Side-chain substitutions in a nanobody directed at PTS system transporter subunit IIA

The target was PTS system transporter subunit IIA, with the sequence: MSAISSWLNESKVQFVSSVSDWKSAIELAGRPLLNEGAISQSYIDAIIQQKEATGPYFVIAPGIAMPHARPEQGAVSLGLSVLKIGEPVNFDSEENGPVVAVFMFSAPDSNSHIEMISQLAEVLSDDDMMEKVFAVQSTDELQALLLSKK

The binder, a nanobody numbered sequentially along its chain, began as: QVQLVESGGGLVQPGGSLRLSCAASGFPFSRFYMTWVRQAPGKGPEWIATIYLGMYKRYADSTKGRFTISRDNAKNTLYLQMTSLKPEDTALYYCARSLYKSEDGLDFDYRGPGTQVTVSS

Structure prediction before any mutation:
């Protein structure tokens, strides 16, 4: 497993069968990071406000959203949260369609931001790994797939 | 080191077309939002278009429908296809990269030197 497992723990790897809408998906994905203090509520609010103002800029590939905002909007430390959703969620992305996997991250500065995106990109570009992620139907399966056994 | 080098500008008659290119090097191009900005003589910078990581695109009202932004991540190249050009499109056009979503499209951390577009009969 790549370096992203070092940013994860059991509370930051979640599966749910459905959520009511894209805002609920963002709030749910952000909760573990908020609970550990990696982000403030303003970070979640900024992500939502930016999508409302600009559109689905963080839907980056079919099925995949990567929500993020500026550090000064509430990113306190490095954090990664993964939420897999059973029922696809409409994020209004004509280019990429509905979302089933949310990779929310926070970084306190630009260098850390670039490093996190680069590590996430290795996972997201691995077609075999992403097929497994898309097939997940439980939290235990997702955790087994993404967490280090150390 | 970071480089952005624009090309494709020139003199064109009203109603004409041009395709601008922006060659990027020295950074992971596919991980950045890319933006076209123009600046006419004696004016402030004007945001034209931004293309995001998932190919989502936004355009300024002044050029919507006439200009098309695109990118080729395999070639580290950003493009602006301009059609139905007007004298008021005369400006220095430059590309810029940004790591974060910008409210006005002008919050970027690096820009190229630009390529001149002149629309004149």
């Amino acid at each position: 497993m790549s370096a992203i497992s070092s940013w994860l723990n059991e509370s930051k790897v979640q599966f749910v069968s459905s959520v009511s809408d894209w805002k609920s998906a963002i709030e749910l994905a952000g909760r573990p990071l908020l609970n550990e203090g990696a982000i403030s509520q303003s970070y979640i609010d900024a992500i939502i406000q930016q999508k409302e103002a600009t559109g689905p800029y963080f839907v980056i590939a079919p099925g995949i959203a990567m929500p993020h905002a500026r550090p000064e909007q509430g990113a306190v430390s490095l954090g990664l949260s993964v939420l897999k959703i059973g029922e696809p969620v409409n994020f209004d992305s004509e280019e990429n369609g509905p979302v089933v996997a949310v990779f929310m991250f926070s970084a306190p500065d630009s260098n850390s931001h670039i490093e996190m995106i680069s590590q996430l990109a290795e996972v997201l570009s691995d077609d075999d790994m992403m097929e497994k992620v898309f097939a997940v139907q439980s939290t235990d399966e997702l955790q087994a797939l993404l967490l280090s056994k150390k | 080191q970071v480089q952005l080098v624009e090309s494709g500008g020139g003199l064109v008659q009203p109603g004409g077309s041009l395709r601008l290119s922006c060659a990027a090097s020295g950074f992971p191009f596919s991980r950045f939002y890319m933006t076209w900005v123009r600046q006419a003589p004696g004016k402030g910078p004007e945001w034209i278009a931004t293309i995001y990581l998932g190919m989502y695109k936004r355009y300024a009202d002044s050029t919507k429908g006439r200009f098309t932004i695109s990118r080729d991540n395999a070639k580290n190249t950003l493009y602006l296809q301009m059609t139905s050009l007007k004298p008021e499109d005369t400006a220095l056009y430059y590309c810029a990269r940004s790591l974060y979503k910008s409210e006005d499209g002008l919050d970027f951390d690096y820009r190229g030197p630009g390529t001149q577009v002149t629309v004149s009969s």

Every statement about binding below rests on a prediction, with structures and outcomes alike computed rather than measured.

The first variant carried Y56W in CDR2, where the tyrosine lay against target residues T54, G55, P56 and Y57 and formed a hydrogen bond to the backbone of T54. The mutation was computed to be unfavorable, and the starting design remained the parent, the best design so far. The variant could not be placed reliably on the target. Tryptophan lacks the hydroxyl, and its larger ring may have fitted this stretch poorly.

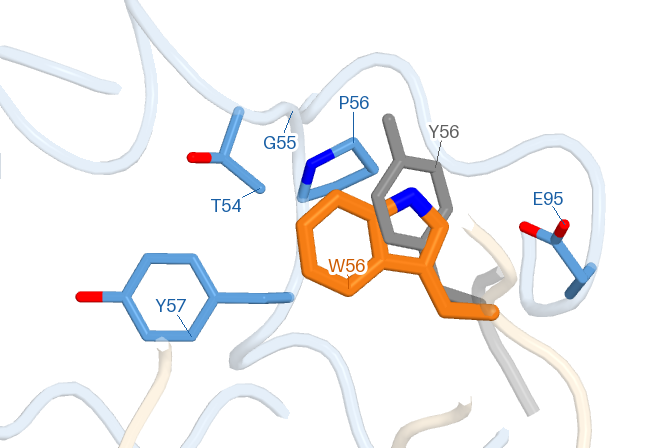
Y56W overlaid on the parent's pose, with the old side chain in gray, the new one in orange and target residues T54, G55, P56, Y57 and E95 in blue. In every panel, a dashed line is a polar contact in that particular model; the text follows the consensus of the predictions, so the two can differ.

In CDR3, D107S replaced an aspartate that formed a salt bridge with target R70. The calculation disfavored this change. No dependable model of the complex emerged, but a short, neutral serine cannot balance the charge of an arginine, so loss of the ion pair was a plausible cause.

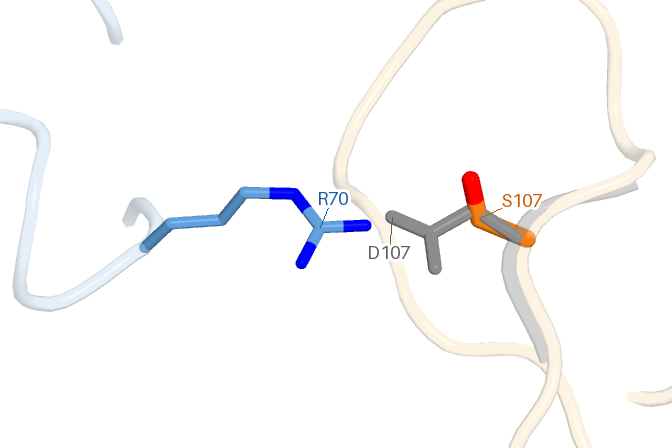
D107S overlaid on the parent's pose, beside target R70.

The CDR1 mutation R31S shortened a side chain that rested on I117 and A121 of the target. It was predicted to boost binding, and the variant became the parent. The serine only grazed I117, so added contact did not account for the gain. A long, charged arginine may have been costly to hold against these nonpolar residues.

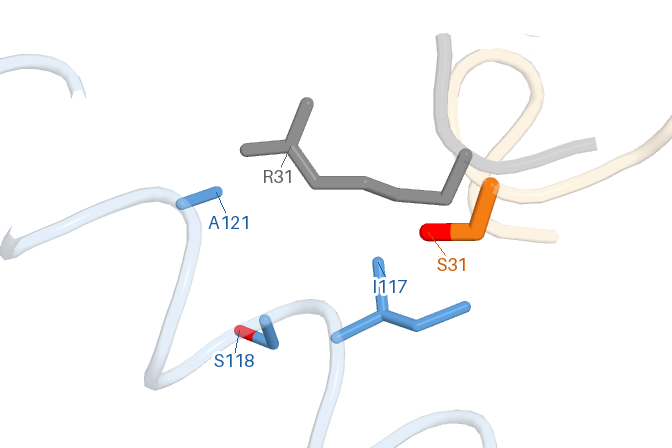
R31S with target residues I117, S118 and A121.

On this background, L53V altered a CDR2 leucine that made glancing contact with target I60, M66 and I117. The variant was expected to reduce affinity and was set aside. Although the valine settled against I60, binder R58 lost its hydrogen bond to the backbone of target T54. The shorter, beta-branched side chain may have shifted CDR2 at the expense of that bond.

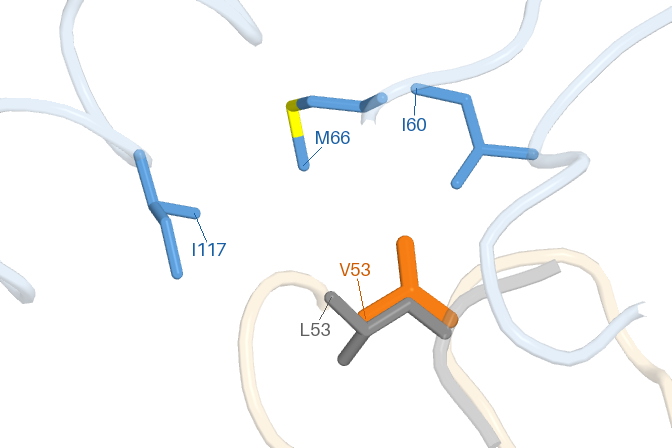
L53V with target residues I60, M66 and I117.

Y56L put an aliphatic side chain in place of the CDR2 tyrosine that covered target residues T54 to Y57 and bonded to the T54 backbone. Predicted binding was essentially unchanged, and the parent was retained. Leucine gave up the hydrogen bond but still lay against target G55, P56 and Y57, which suggested that nonpolar coverage of this loop mattered more than the bond itself.

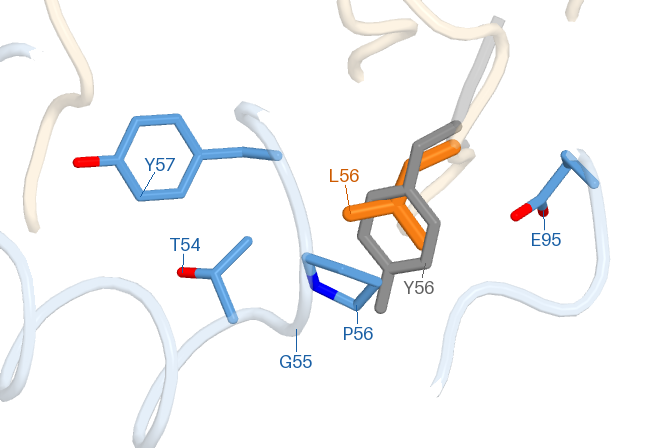
Y56L with target residues T54, G55, P56, Y57 and E95.

Y100E exchanged the CDR3 tyrosine in contact with target A69, R70, P71 and H113 for a glutamate. This mutation was predicted to diminish binding, and the position of the variant on the target was uncertain. A carboxylate might in principle pair with R70, but it probably could not replace a broad ring lying against arginine, proline and histidine.

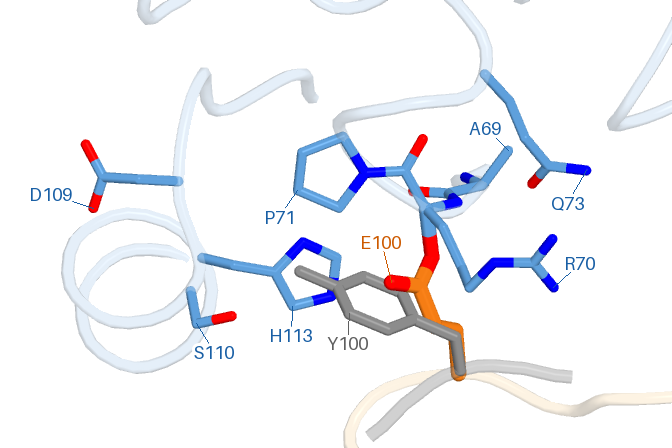
Y100E with target residues including A69, R70, P71, D109 and H113.

M55G removed the side chain of a CDR2 methionine that only brushed target E95. The calculation favored the variant, which became the parent and carried R31S with it. Glycine was just as marginally in touch with E95, so the contacts did not explain the result. One possibility was that the CDR2 turn formed more easily without methionine.

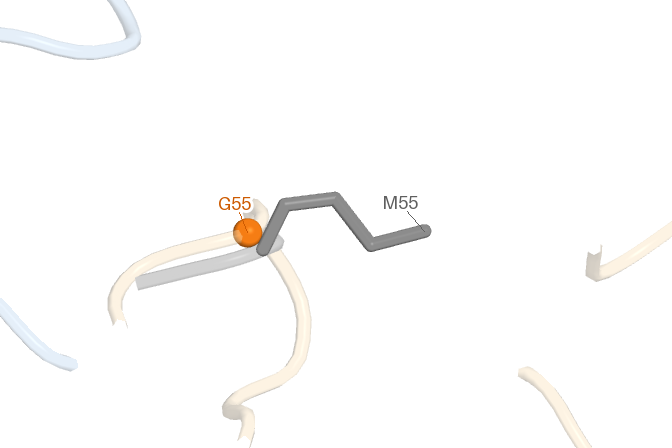
M55G in the binder, with no target residue near enough to be drawn.

K101Y changed a CDR3 lysine that leaned on target Q50 and T54 and was hydrogen bonded to the latter. It was expected to enhance affinity and was carried forward alongside R31S and M55G. The tyrosine preserved those interactions, reached target Y57 and made a backbone hydrogen bond to target R70, while binder Y100 lost its contact with target A69. The ring probably filled the space between the helix and Y57 better than a flexible lysine, without sacrificing polar bonding.

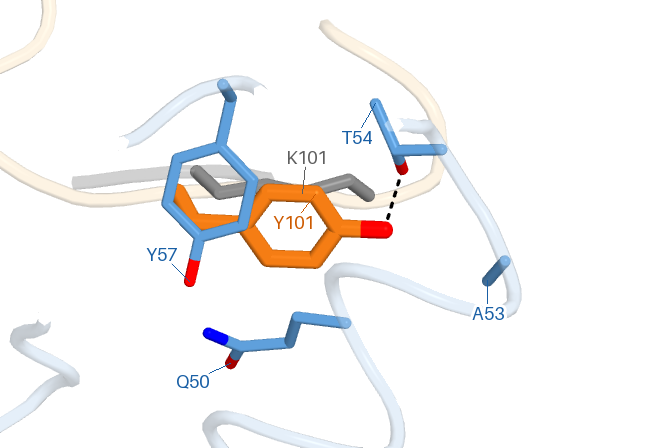
K101Y with target residues Q50, A53, T54 and Y57.

In the resulting parent, D107I substituted a branched hydrocarbon for the CDR3 aspartate paired with target R70. The change was computed to be strongly unfavorable. Isoleucine scarcely reached R70, and binder Y56 lost a contact with target E95. As neither serine nor isoleucine had stood in for aspartate, the negative charge appeared to be the important property here.

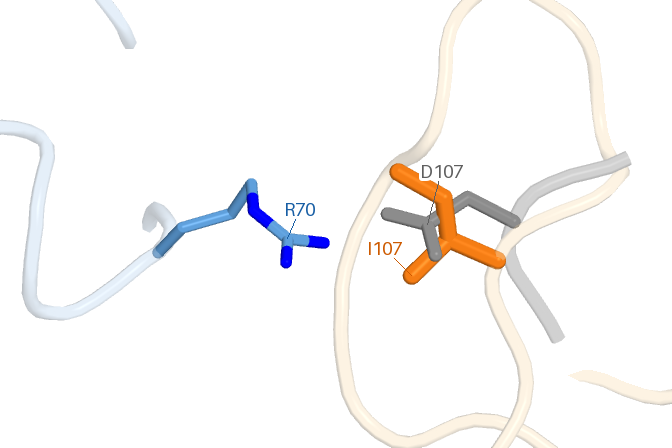
D107I beside target R70.

Y33R placed an arginine at the CDR1 position where tyrosine formed a hydrogen bond with target H68. It was predicted to diminish binding sharply. The arginine found no stable partner on the target. Despite its many hydrogen bond donors, it probably could not reproduce the geometry of a hydroxyl held on a rigid ring, and it brought a charge with no evident counterpart.

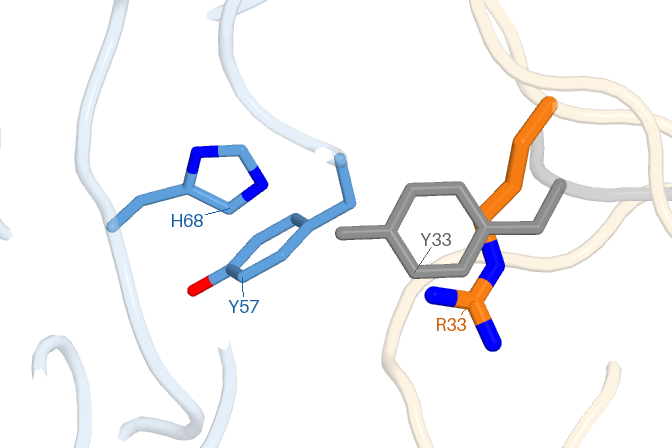
Y33R with target residues Y57 and H68.

G54I added a bulky side chain to a CDR2 glycine whose backbone was hydrogen bonded to target N96. The calculation heavily disfavored it and gave no trustworthy arrangement of the two proteins. Glycine permits close backbone approaches and conformations that beta-branched residues resist, and either property could have been needed here.

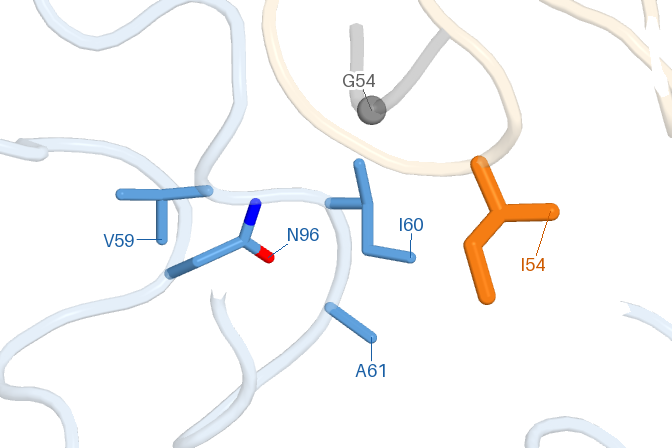
G54I with target residues V59, I60, A61 and N96.

With L99N, an amide of similar size replaced the CDR3 leucine seated on S110, H113 and I114 of a target helix. The mutation was expected to reduce affinity. This was despite several new interactions: the asparagine stayed against H113 and I114 and made a backbone hydrogen bond to H113, binder S31 reached target S118, and binder Y100 bonded to target S110. These additions apparently did not repay the cost of putting a polar group against I114.

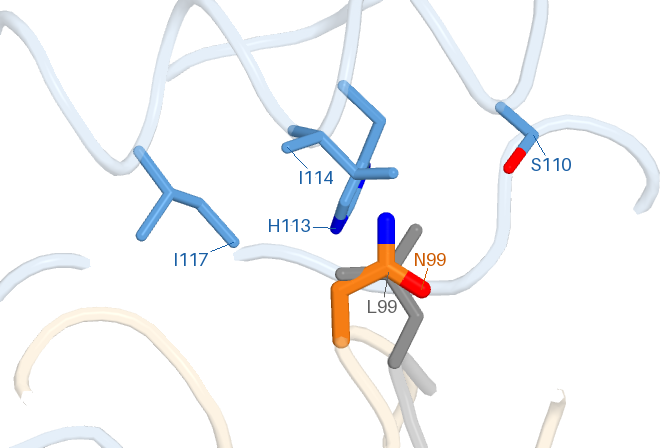
L99N with target residues S110, H113, I114 and I117.

G54N introduced asparagine, a residue common in turns, at the CDR2 glycine that bonded through its backbone to target N96. A large loss of affinity was predicted, and the complex could not be modelled with confidence. Since a polar, turn-compatible residue and isoleucine had both fared so badly, the simplest inference was that this site had little room for a side chain.

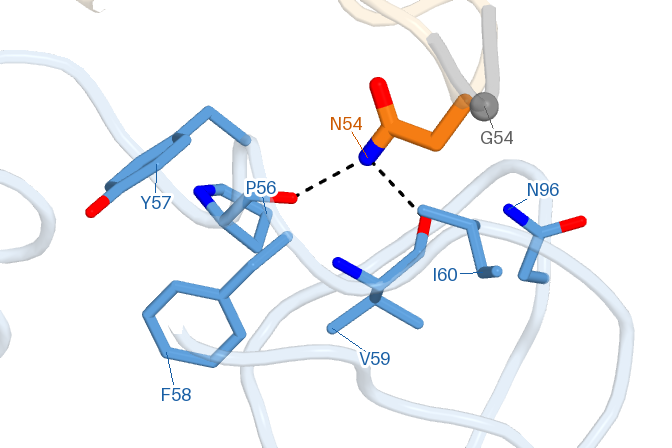
G54N with target residues P56 to I60 and N96.

Y33V put a small nonpolar residue in place of the CDR1 tyrosine bonded to target H68. This variant was computed to be unfavorable. Valine made no persistent contact with the target, although binder Y100 gained a hydrogen bond to target S110. Both substitutions at position 33 thus pointed to the value of reaching H68, and the milder penalty for valine may have reflected its lack of charge.

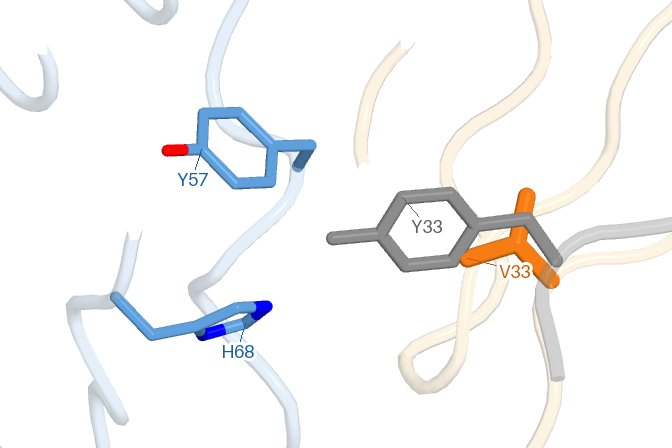
Y33V with target residues Y57 and H68.

At the neighboring position, F32E replaced a phenylalanine that lay against target I114. The mutation was expected to reduce affinity substantially. Glutamate kept only a tenuous contact with I114, and binder Y56 parted from target E95. New contact between binder L53 and target I60, and a backbone hydrogen bond from binder L99 to target H113, did not compensate. As with L99N, the surface around I114 seemed to prefer a hydrophobic partner.

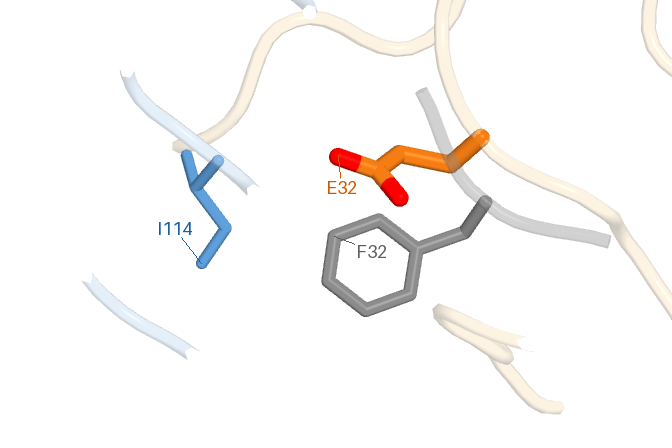
F32E beside target I114.

S31L enlarged the CDR1 serine, which in this parent rested on target I117. The calculation was indifferent to the change, so serine was kept. Leucine touched both I117 and S118 of the target, but the extra contact brought no clear benefit. Position 31 therefore appeared to accept neutral residues of different sizes, consistent with the earlier gain having come from the removal of arginine.

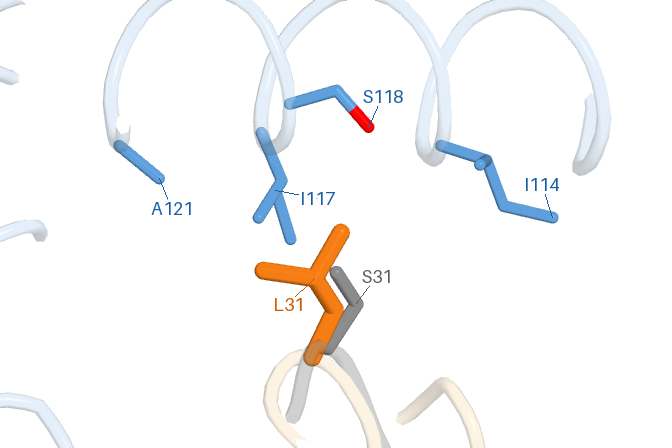
S31L with target residues I114, I117, S118 and A121.

Y56S retained a hydroxyl but removed the CDR2 ring that spanned target T54 to Y57 and E95, where the tyrosine also bonded to the T54 backbone. It was predicted to diminish binding greatly. Serine merely skimmed target P56, Y57 and E95, and binder Y101 lost both its hydrogen bond to target T54 and its contact with target Y57. Taken with the tolerated leucine and the disfavored tryptophan in earlier parents, this suggested a need for moderate hydrophobic bulk, which may also have steadied the nearby CDR3 contacts.

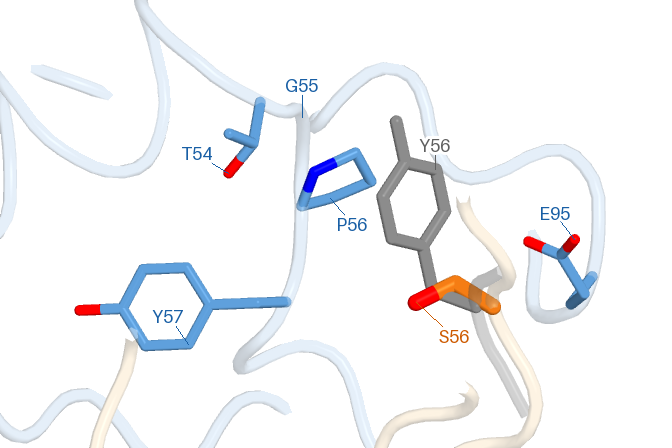
Y56S with target residues T54, G55, P56, Y57 and E95.

G55D placed an aspartate at the binder glycine introduced by M55G, which lay at the fringe of contact with target E95. The mutation was computed to be roughly neutral, and the parent was unchanged. Aspartate likewise made little contact with E95, perhaps too little for the like charges to matter. Both glycine and aspartate suit tight turns, so their advantage over methionine may have lain in the shape of the binder loop.

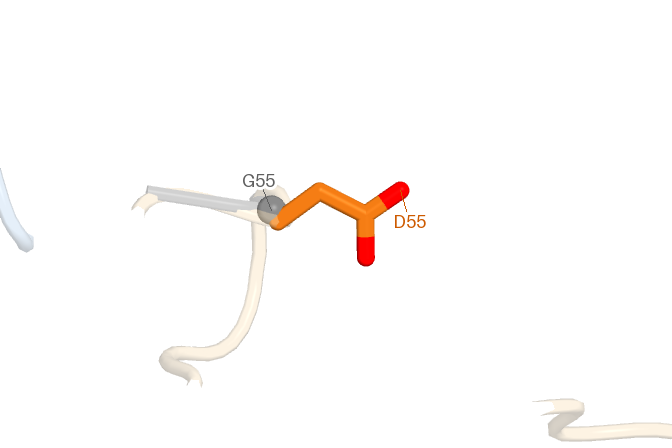
G55D in the binder, with no target residue near enough to be drawn.

The best design of the series was R31S+M55G+K101Y. It was predicted to bind far better than the starting design, although its interface was modelled with only moderate confidence. Its sequence was: QVQLVESGGGLVQPGGSLRLSCAASGFPFSSFYMTWVRQAPGKGPEWIATIYLGGYKRYADSTKGRFTISRDNAKNTLYLQMTSLKPEDTALYYCARSLYYSEDGLDFDYRGPGTQVTVSS

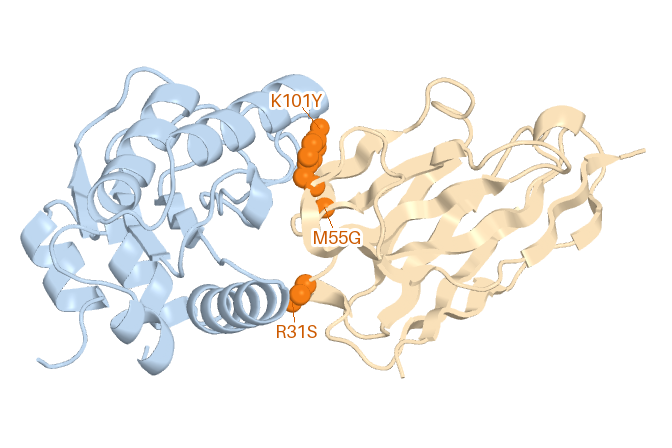
The whole complex of R31S+M55G+K101Y, with the target in pale blue, the binder in pale orange and the mutated positions as orange spheres.

Overall, the predictions favored a binder that covered this target with aromatic and aliphatic side chains, anchored by a few specific polar bonds. Around target T54 and Y57, they preferred tyrosine to lysine at binder position 101, and tyrosine or leucine to tryptophan or serine at position 56. Binder Y52 and R58 also lay on this patch but were not varied. The target helix bearing H113 and I114 was best met by the hydrophobic binder residues F32 and L99, with the ring of Y100 extending across target R70, P71 and H113. The favored polar anchors were binder Y33 for target H68, the acidic D107 for target R70, and the backbone of binder G54 for target N96.

At the edges, the calculation accepted serine or leucine at binder position 31 and glycine or aspartate at position 55, while disfavoring arginine at the former and methionine at the latter. It argued against adding a side chain at position 54, shortening L53 to valine, replacing the tyrosine at 33, removing the charge at 107, or exchanging the large side chains at 32, 99 and 100 for acids or amides. Extra contacts alone did not ensure better predicted binding, which appeared to depend more on matching each side chain to the surface it faced.